Researcher: The target is a CASTOR ACT domain-containing protein from Chloroflexota: MKLEILEGTYVVIKLPFDYILDQKIFNFQFFNITKTNSELSLVIRTDENFNFKEFPFEDDWNIFKFAHTLDFSMVGVLENVIKPLSENGISVFVLSTYDTDYVMFKSSNKNKIIKILELLDYEFVN

The starting minibinder is: RLDFREAAAILESVVATLPGDNSELLARMLEALREFDGEDEGNFPVIDPKNPDLLYDVHVRVKDGEFSISIIRISRAKQ

The predicted pose of the binder on its target:
Amino acid sequence: MKLEILEGTYVVIKLPFDYILDQKIFNFQFFNITKTNSELSLVIRTDENFNFKEFPFEDDWNIFKFAHTLDFSMVGVLENVIKPLSENGISVFVLSTYDTDYVMFKSSNKNKIIKILELLDYEFVN
Amino acid sequence: RLDFREAAAILESVVATLPGDNSELLARMLEALREFDGEDEGNFPVIDPKNPDLLYDVHVRVKDGEFSISIIRISRAKQ
């Protein structure tokens, strides 16, 4: 199975619950907005034109995704990747979409993740 | 189980964080949500009405009585 590491690093930002984003967000290459009953969070590439340091944030994330579209077998495919990482003490966040899953991980774990998953016959494509 | 009215209210709240006039985008998202027949969690794609090359993916989930709505947009490098 082929995996792709997205370019750049990513930041997770905790925004005020009633925050309204600037029009420039629509120029970003990637964004995720998550709202719950109590929290509003934003994930963007660190080099975007947004002053995230004004808010609580966690930076130094990387993202990989499955290089192929996933549909009816998505649960088994994702677990096969997540379980080895968890067993090696690596925490991740998953952003699920209709076509694929994006797996967020701290940049400091990148080499370890690549080694673990390549030993399990995953291939990281460029 | 997703309750449409509760999910729609949270979806409206998420879209309200987006700048400008998003009424058509919201209408398309609500239509997709109404057609959704998943149990506690699901994804549905919505094409940006102002730029058909852009795709929004809306992820809805109910966990322990808390609704979570997550929107992902990826441009140019959609792949």

Modeller: All structures and binding effects discussed here are computed predictions, not measurements.

Researcher: Binder Tyr56 grazes target Phe26 and Phe31, while binder Ile71 hydrogen-bonds through its backbone to target Asn32 and Ile33. What are arginine in place of Tyr56 and tyrosine in place of Ile71 likely to do to binding?

Modeller: Likely diminish it greatly. No reliable complex is predicted. Added charge or bulk may disturb the strand pairing, but neither edit can be singled out.

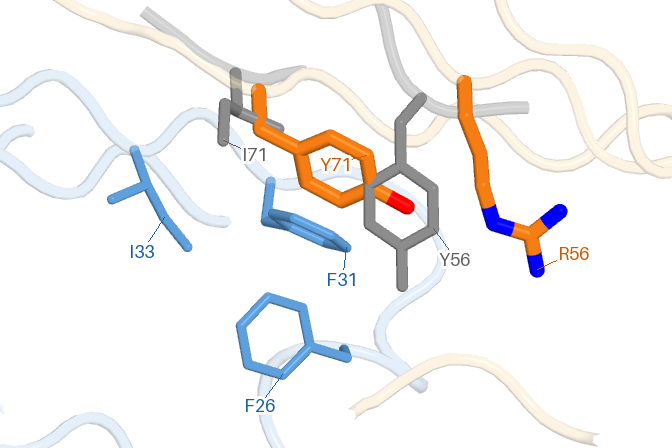
Arginine replacing Tyr56 and tyrosine replacing Ile71 near target Phe26, Phe31 and Ile33, with old side chains gray, new ones orange and target residues blue. These views use one predicted model apiece and draw its polar contacts as dashes; a bond that most other predictions lack is treated as absent in the text.

Researcher: Binder Ser70 hydrogen-bonds to target Asn32 and Thr34. Does tryptophan in place of Ser70 strengthen binding?

Modeller: No, predicted binding gets much weaker, with no dependable placement of the binder. The large ring probably cannot fit where serine's hydroxyl does.

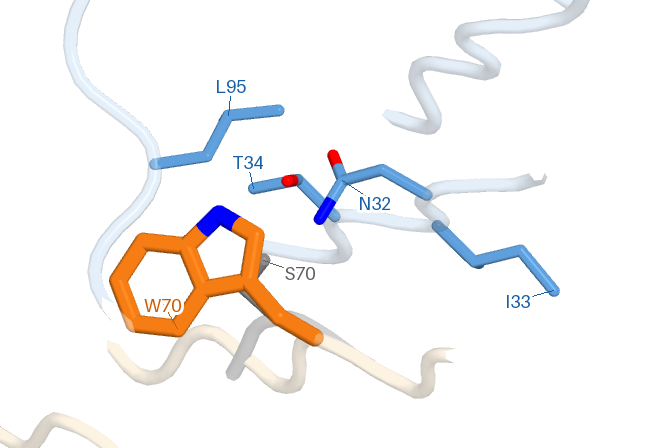
Tryptophan replacing Ser70, near target Asn32, Thr34 and Leu95.

Researcher: Binder Val14, in the first helix, rests against target Lys35; binder Lys78, in a loop, has no lasting contact. True or false: with glutamate in place of each, the variant binds less tightly than the parent, the best design so far.

Modeller: True, it is predicted to bind far less tightly, and its position is uncertain. Burying a charge at 14 may cost more than a salt bridge could repay, though that edit isn't isolated.

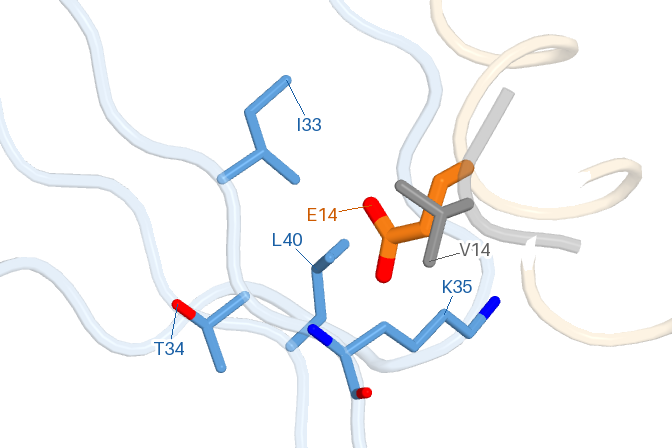
Glutamate replacing Val14, overlaid on the parent's pose near target Ile33, Lys35 and Leu40.

Researcher: Binder Asp57, in the second strand, touches target Thr97 and hydrogen-bonds to the backbone of target Tyr98. Is the variant with arginine in place of Asp57 worse at binding?

Modeller: Yes, it is predicted to be worse, with no convincing complex. Arginine is longer and oppositely charged, and presumably cannot reproduce aspartate's hydrogen bond.

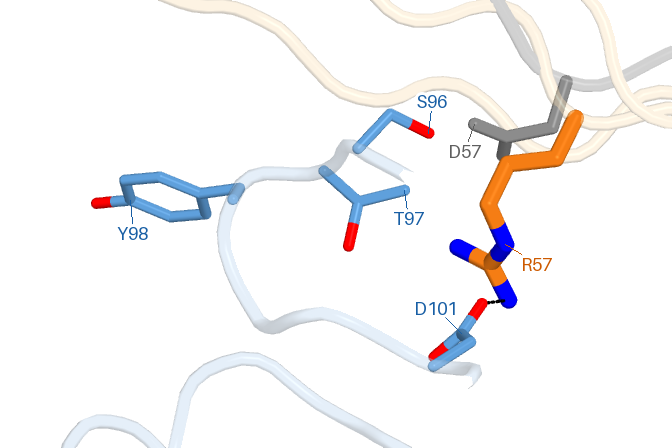
Arginine replacing Asp57, near target Thr97, Tyr98 and Asp101.

Researcher: Binder Asn43, in the first strand, hydrogen-bonds to the target's Ser96 backbone and touches its Thr97 and Tyr98. What is tyrosine in place of Asn43, with asparagine in place of the strand-pairing Ile71, likely to do?

Modeller: Likely diminish binding sharply; the prediction settles on no clear arrangement. Tyrosine may crowd the target loop, or asparagine may destabilize the binder's strand.

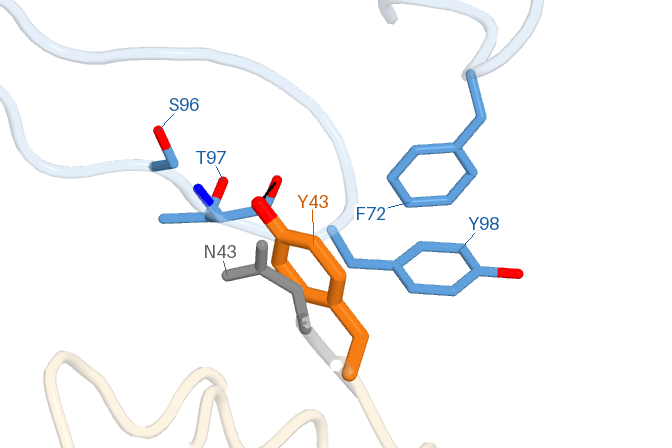
Tyrosine replacing Asn43, near target Ser96, Thr97 and Tyr98.

Researcher: Binder Arg73, in the third strand, pairs backbones with target Phe31, hydrogen-bonds to target Phe26's backbone and lies against both residues. Does valine in place of Arg73 strengthen binding?

Modeller: Yes, predicted binding strengthens greatly, and this becomes the parent. Valine keeps the pairing and packing with Phe31. Binder Val14, Leu54 and Phe67 gain contacts with target Ile33, Phe26 and Asn37, respectively, though binder Asn43 loses its hydrogen bond. A compact, strand-favoring hydrophobe probably suits this aromatic patch better than a long, charged chain.

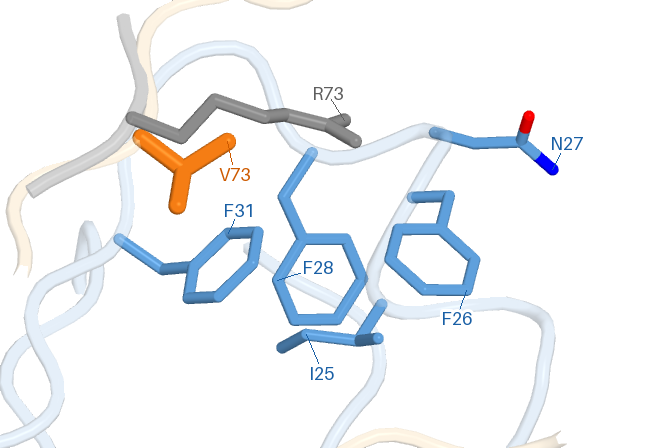
Valine replacing Arg73, near target Phe26 and Phe31.

Researcher: True or false: tryptophan in place of binder Leu54, which now touches target Phe26, makes binding less tight.

Modeller: True, far less tight in the prediction. Tryptophan still meets Phe26, but binder Leu18 no longer does, suggesting that the larger ring displaces neighboring packing.

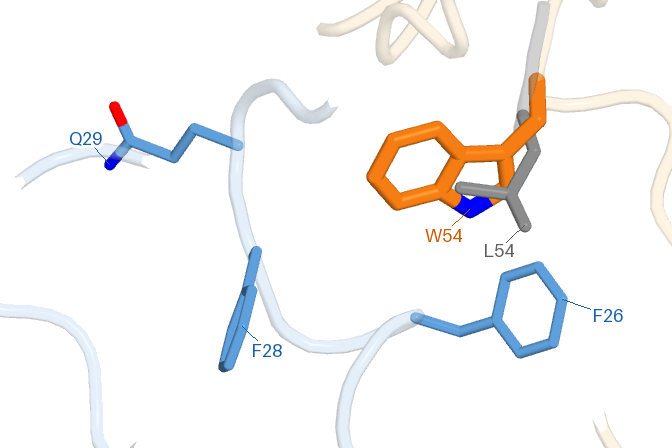
Tryptophan replacing Leu54, near target Phe26, Phe28 and Gln29.

Researcher: Binder Phe44 only brushes target Tyr98, and binder Ile71 pairs with target Ile33. Is the variant with aspartate in place of Phe44 and valine in place of Ile71 worse?

Modeller: Yes, predicted binding is worse. Valine keeps the backbone bonds, but aspartate makes no steady contact, and binder Glu66 loses target Thr36. Removing hydrophobic bulk may loosen the binder's own core.

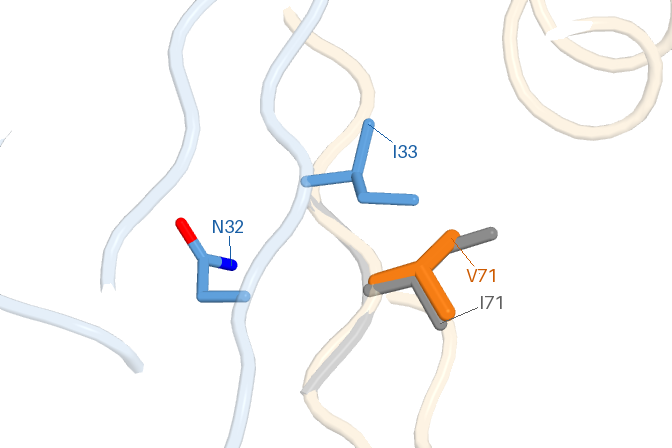
Valine replacing Ile71, near target Asn32 and Ile33.

Researcher: The backbones of binder Phe67 and Ile69 bond to target Asn37 and Lys35, respectively. What are asparagine in place of Phe67 and threonine in place of Ile69 likely to do?

Modeller: Likely diminish binding severely, as no trustworthy complex is predicted. Even residues that bind through their backbones may need hydrophobic side chains to hold the strand in place.

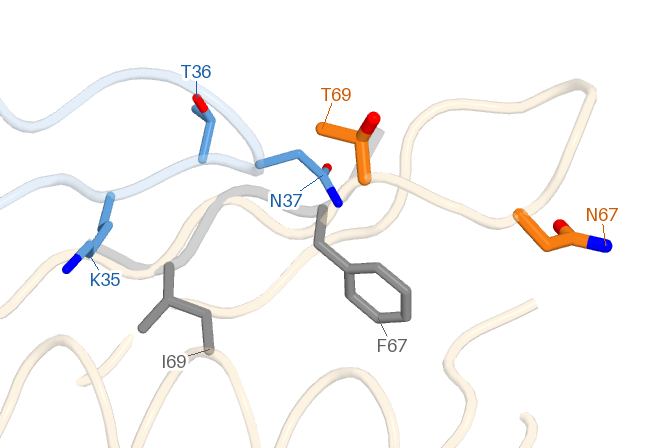
Asparagine replacing Phe67 and threonine replacing Ile69, overlaid on the parent's pose near target Lys35, Thr36 and Asn37.

Researcher: Binder Ile69 and Ile71 pair with target Lys35 and Ile33. Do tryptophan in place of Ile69 and threonine in place of Ile71 strengthen binding?

Modeller: No, modelled binding gets far weaker, and the docking is uncertain. Bulk at one position or polarity at the other could distort the strand.

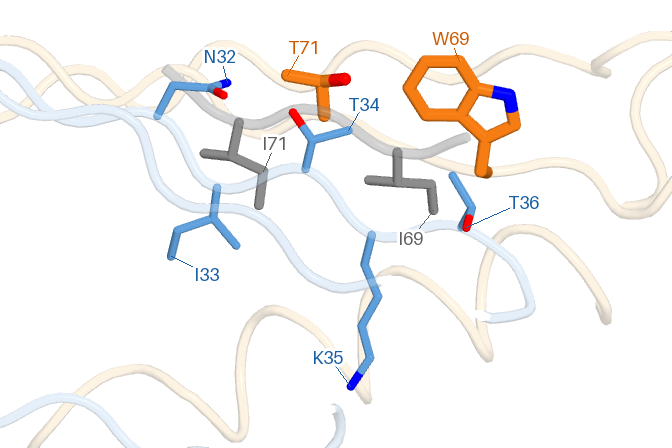
Tryptophan replacing Ile69 and threonine replacing Ile71, overlaid on the parent's pose near target Ile33 and Lys35.

Researcher: Beside Ile69 and its bond to target Lys35, binder Ser70 engages target Asn32 and Thr34. True or false: glutamine in place of Ile69 with asparagine in place of Ser70 loosens binding.

Modeller: True, it is expected to be much looser, with no well-defined interface. Glutamine may weaken the strand's hydrophobic support, and asparagine may be too large for serine's site.

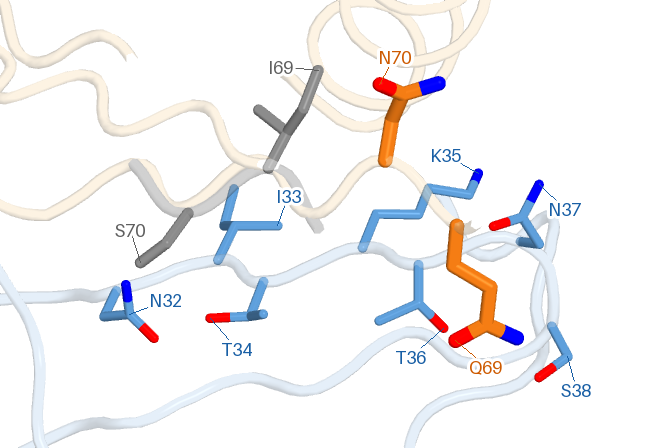
Glutamine replacing Ile69 and asparagine replacing Ser70, overlaid on the parent's pose near target Asn32, Thr34 and Lys35.

Researcher: Binder Ile10 skims target Lys35 and Asn37, and binder Asn43 now touches only target Thr97. Is the variant with leucine in place of each worse?

Modeller: No, it's predicted to bind better, and both edits carry forward. Leu10 meets target Lys35 and Thr36, while Leu43 spans target Ser96, Thr97 and Tyr98. Broader packing at either site may outweigh the hydrogen bonds lost from binder Phe67 and Ser70.

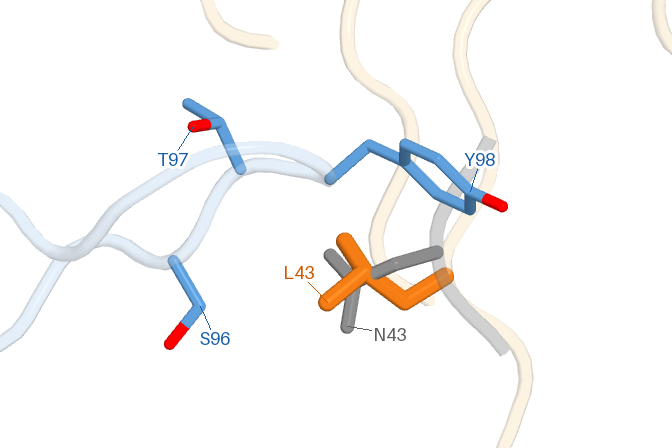
Leucine replacing Asn43, near target Ser96, Thr97 and Tyr98.

Researcher: Pro19, in a binder loop, nestles among target Leu21, Asp22, Gln23, Ile25 and Phe26. What's tyrosine in place of Pro19 likely to do?

Modeller: Likely diminish predicted binding greatly. Tyrosine retains only Phe26, and binder Asp57 and Ser75 lose bonds to the target's backbone. Proline's compact, rigid ring probably both fits this site and shapes the loop.

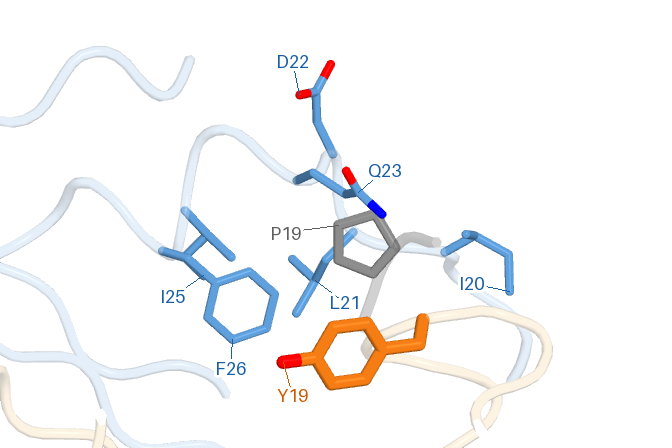
Tyrosine replacing Pro19, near target Leu21, Ile25 and Phe26.

Researcher: Binder Thr17 pairs backbones with target Leu21 and touches it and target Leu40. Does phenylalanine in place of Thr17, with lysine in place of that nestled Pro19, strengthen binding?

Modeller: No, computed binding gets much weaker. Phenylalanine additionally reaches target Leu15, Tyr19 and Ile33, but lysine gives up target Ile25 and Phe26, and binder Leu10, Ser13 and Val14 lose contacts. The helix may shift, with either edit responsible.

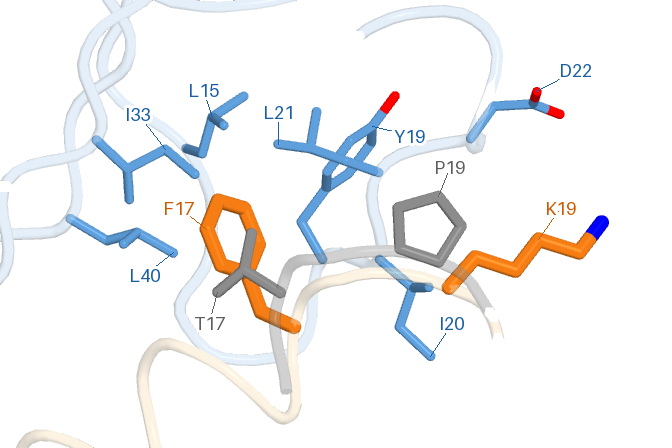
Phenylalanine replacing Thr17 and lysine replacing Pro19, near target Tyr19, Ile20, Leu21 and Leu40.

Researcher: Binder Ile72 lies against target Phe30, Asn32, Leu95 and Thr97. True or false: threonine in place of Ile72 makes binding less tight.

Modeller: False; predicted binding is roughly equal, and the parent stays. Threonine keeps Phe30 and Thr97 and hydrogen-bonds to Asn32, perhaps offsetting the loss of Leu95.

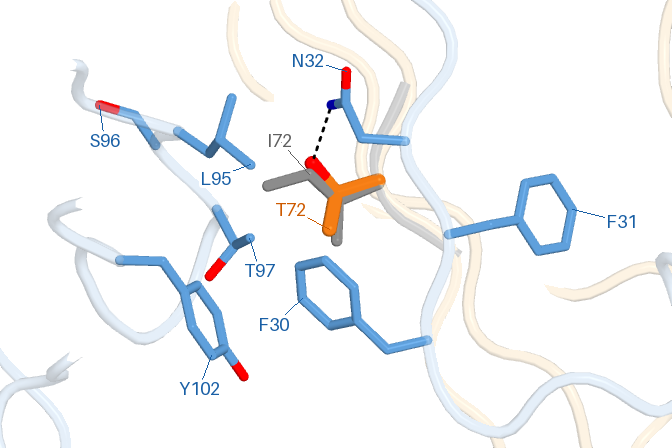
Threonine replacing Ile72, near target Phe30, Asn32, Leu95 and Thr97.

Researcher: Binder Phe67 now only grazes target Lys35, Thr36 and Asn37, while binder Ser75 pairs with target Gln29. Is the variant with leucine in place of Phe67 and asparagine in place of Ser75 worse?

Modeller: No, it's predicted to be better, and becomes the parent. Leucine remains peripheral. Asparagine keeps the pairing and adds a hydrogen bond to target Phe26's backbone, while binder Lys78 gains target Asn27 and Gln29. That suggests a better-anchored strand end, though the edits' contributions aren't separated.

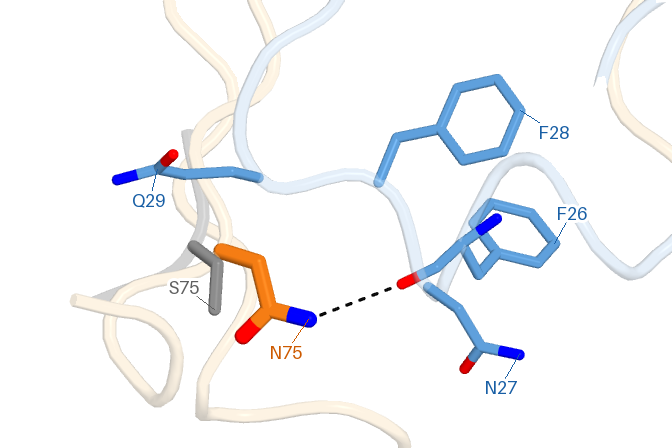
Asparagine replacing Ser75, near target Phe26, Asn27 and Gln29.

Researcher: Binder Tyr56 scarcely reaches target Phe26. What is methionine in place of Tyr56, with histidine in place of that hydrogen-bonding Asn75, likely to do?

Modeller: Likely diminish binding, by the prediction. Methionine contacts Phe26 and histidine preserves asparagine's bonds, so the local contacts don't explain it. The cost may lie where binder Ser13 and Val14 lose target Lys35 and Ile33, respectively.

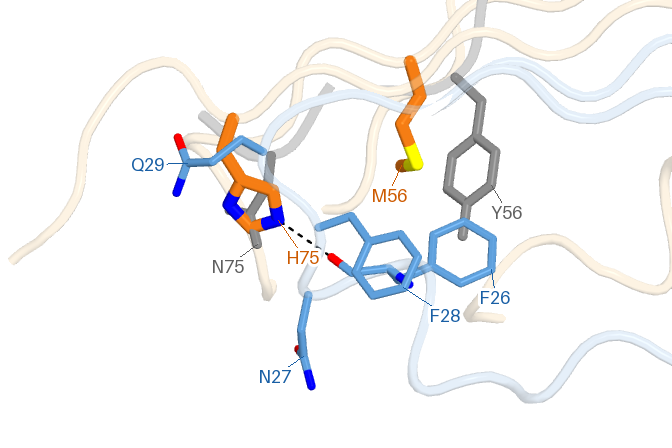
Methionine replacing Tyr56 and histidine replacing Asn75, near target Phe26 and Gln29.

Researcher: Binder Ser68 lightly touches target Thr34, Lys35 and Thr36, and binder Val73 sits against target Phe31. Do tryptophan in place of Ser68 and methionine in place of Val73 strengthen binding?

Modeller: No, predicted binding gets far weaker. Tryptophan contacts Thr34 and Thr36 and methionine adds target Phe26, but binder Ser13 and Val14 lose those same contacts. Extra bulk along the strand may lever the helix away.

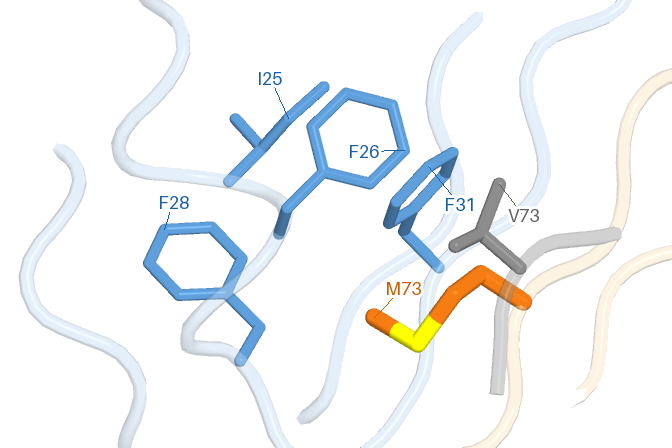
Methionine replacing Val73, near target Phe26 and Phe31.

Researcher: Which design ranks best overall?

Modeller: The one carrying Leu10, Leu43, Leu67, Val73 and Asn75. Its interface is confidently modelled, and it is predicted to bind far better than the start: RLDFREAAALLESVVATLPGDNSELLARMLEALREFDGEDEGLFPVIDPKNPDLLYDVHVRVKDGELSISIIVINRAKQ

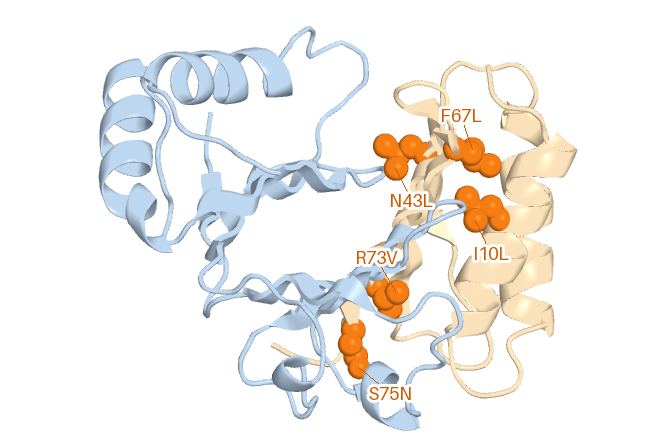
The final complex, with the target pale blue, the binder pale orange and side chains that differ from the start as orange spheres.

Researcher: What does this target want from a binder?

Modeller: The predictions favor a strand whose positions 69, 71, 73 and 75 pair with target Lys35, Ile33, Phe31 and Gln29. They prefer isoleucine at 69 and 71, small, polar serine at 70 and, most clearly, valine over arginine at 73. Position 72 accepts isoleucine or threonine.

Around that strand, they favor binder Pro19 and Leu54 against target Phe26, binder Asp57 bonding to target Tyr98, and binder Ser13 and Val14 seated on target Lys35. Leucines at 10 and 43 help as a pair, as do Leu67 and Asn75.

They disfavor large aromatics at binder positions 19, 54 and 70, arginine at 57 and, judging from paired edits, polar replacements at 14, 44, 69 and 71. Extra local contacts are not expected to pay when the binder's helix loses its hold.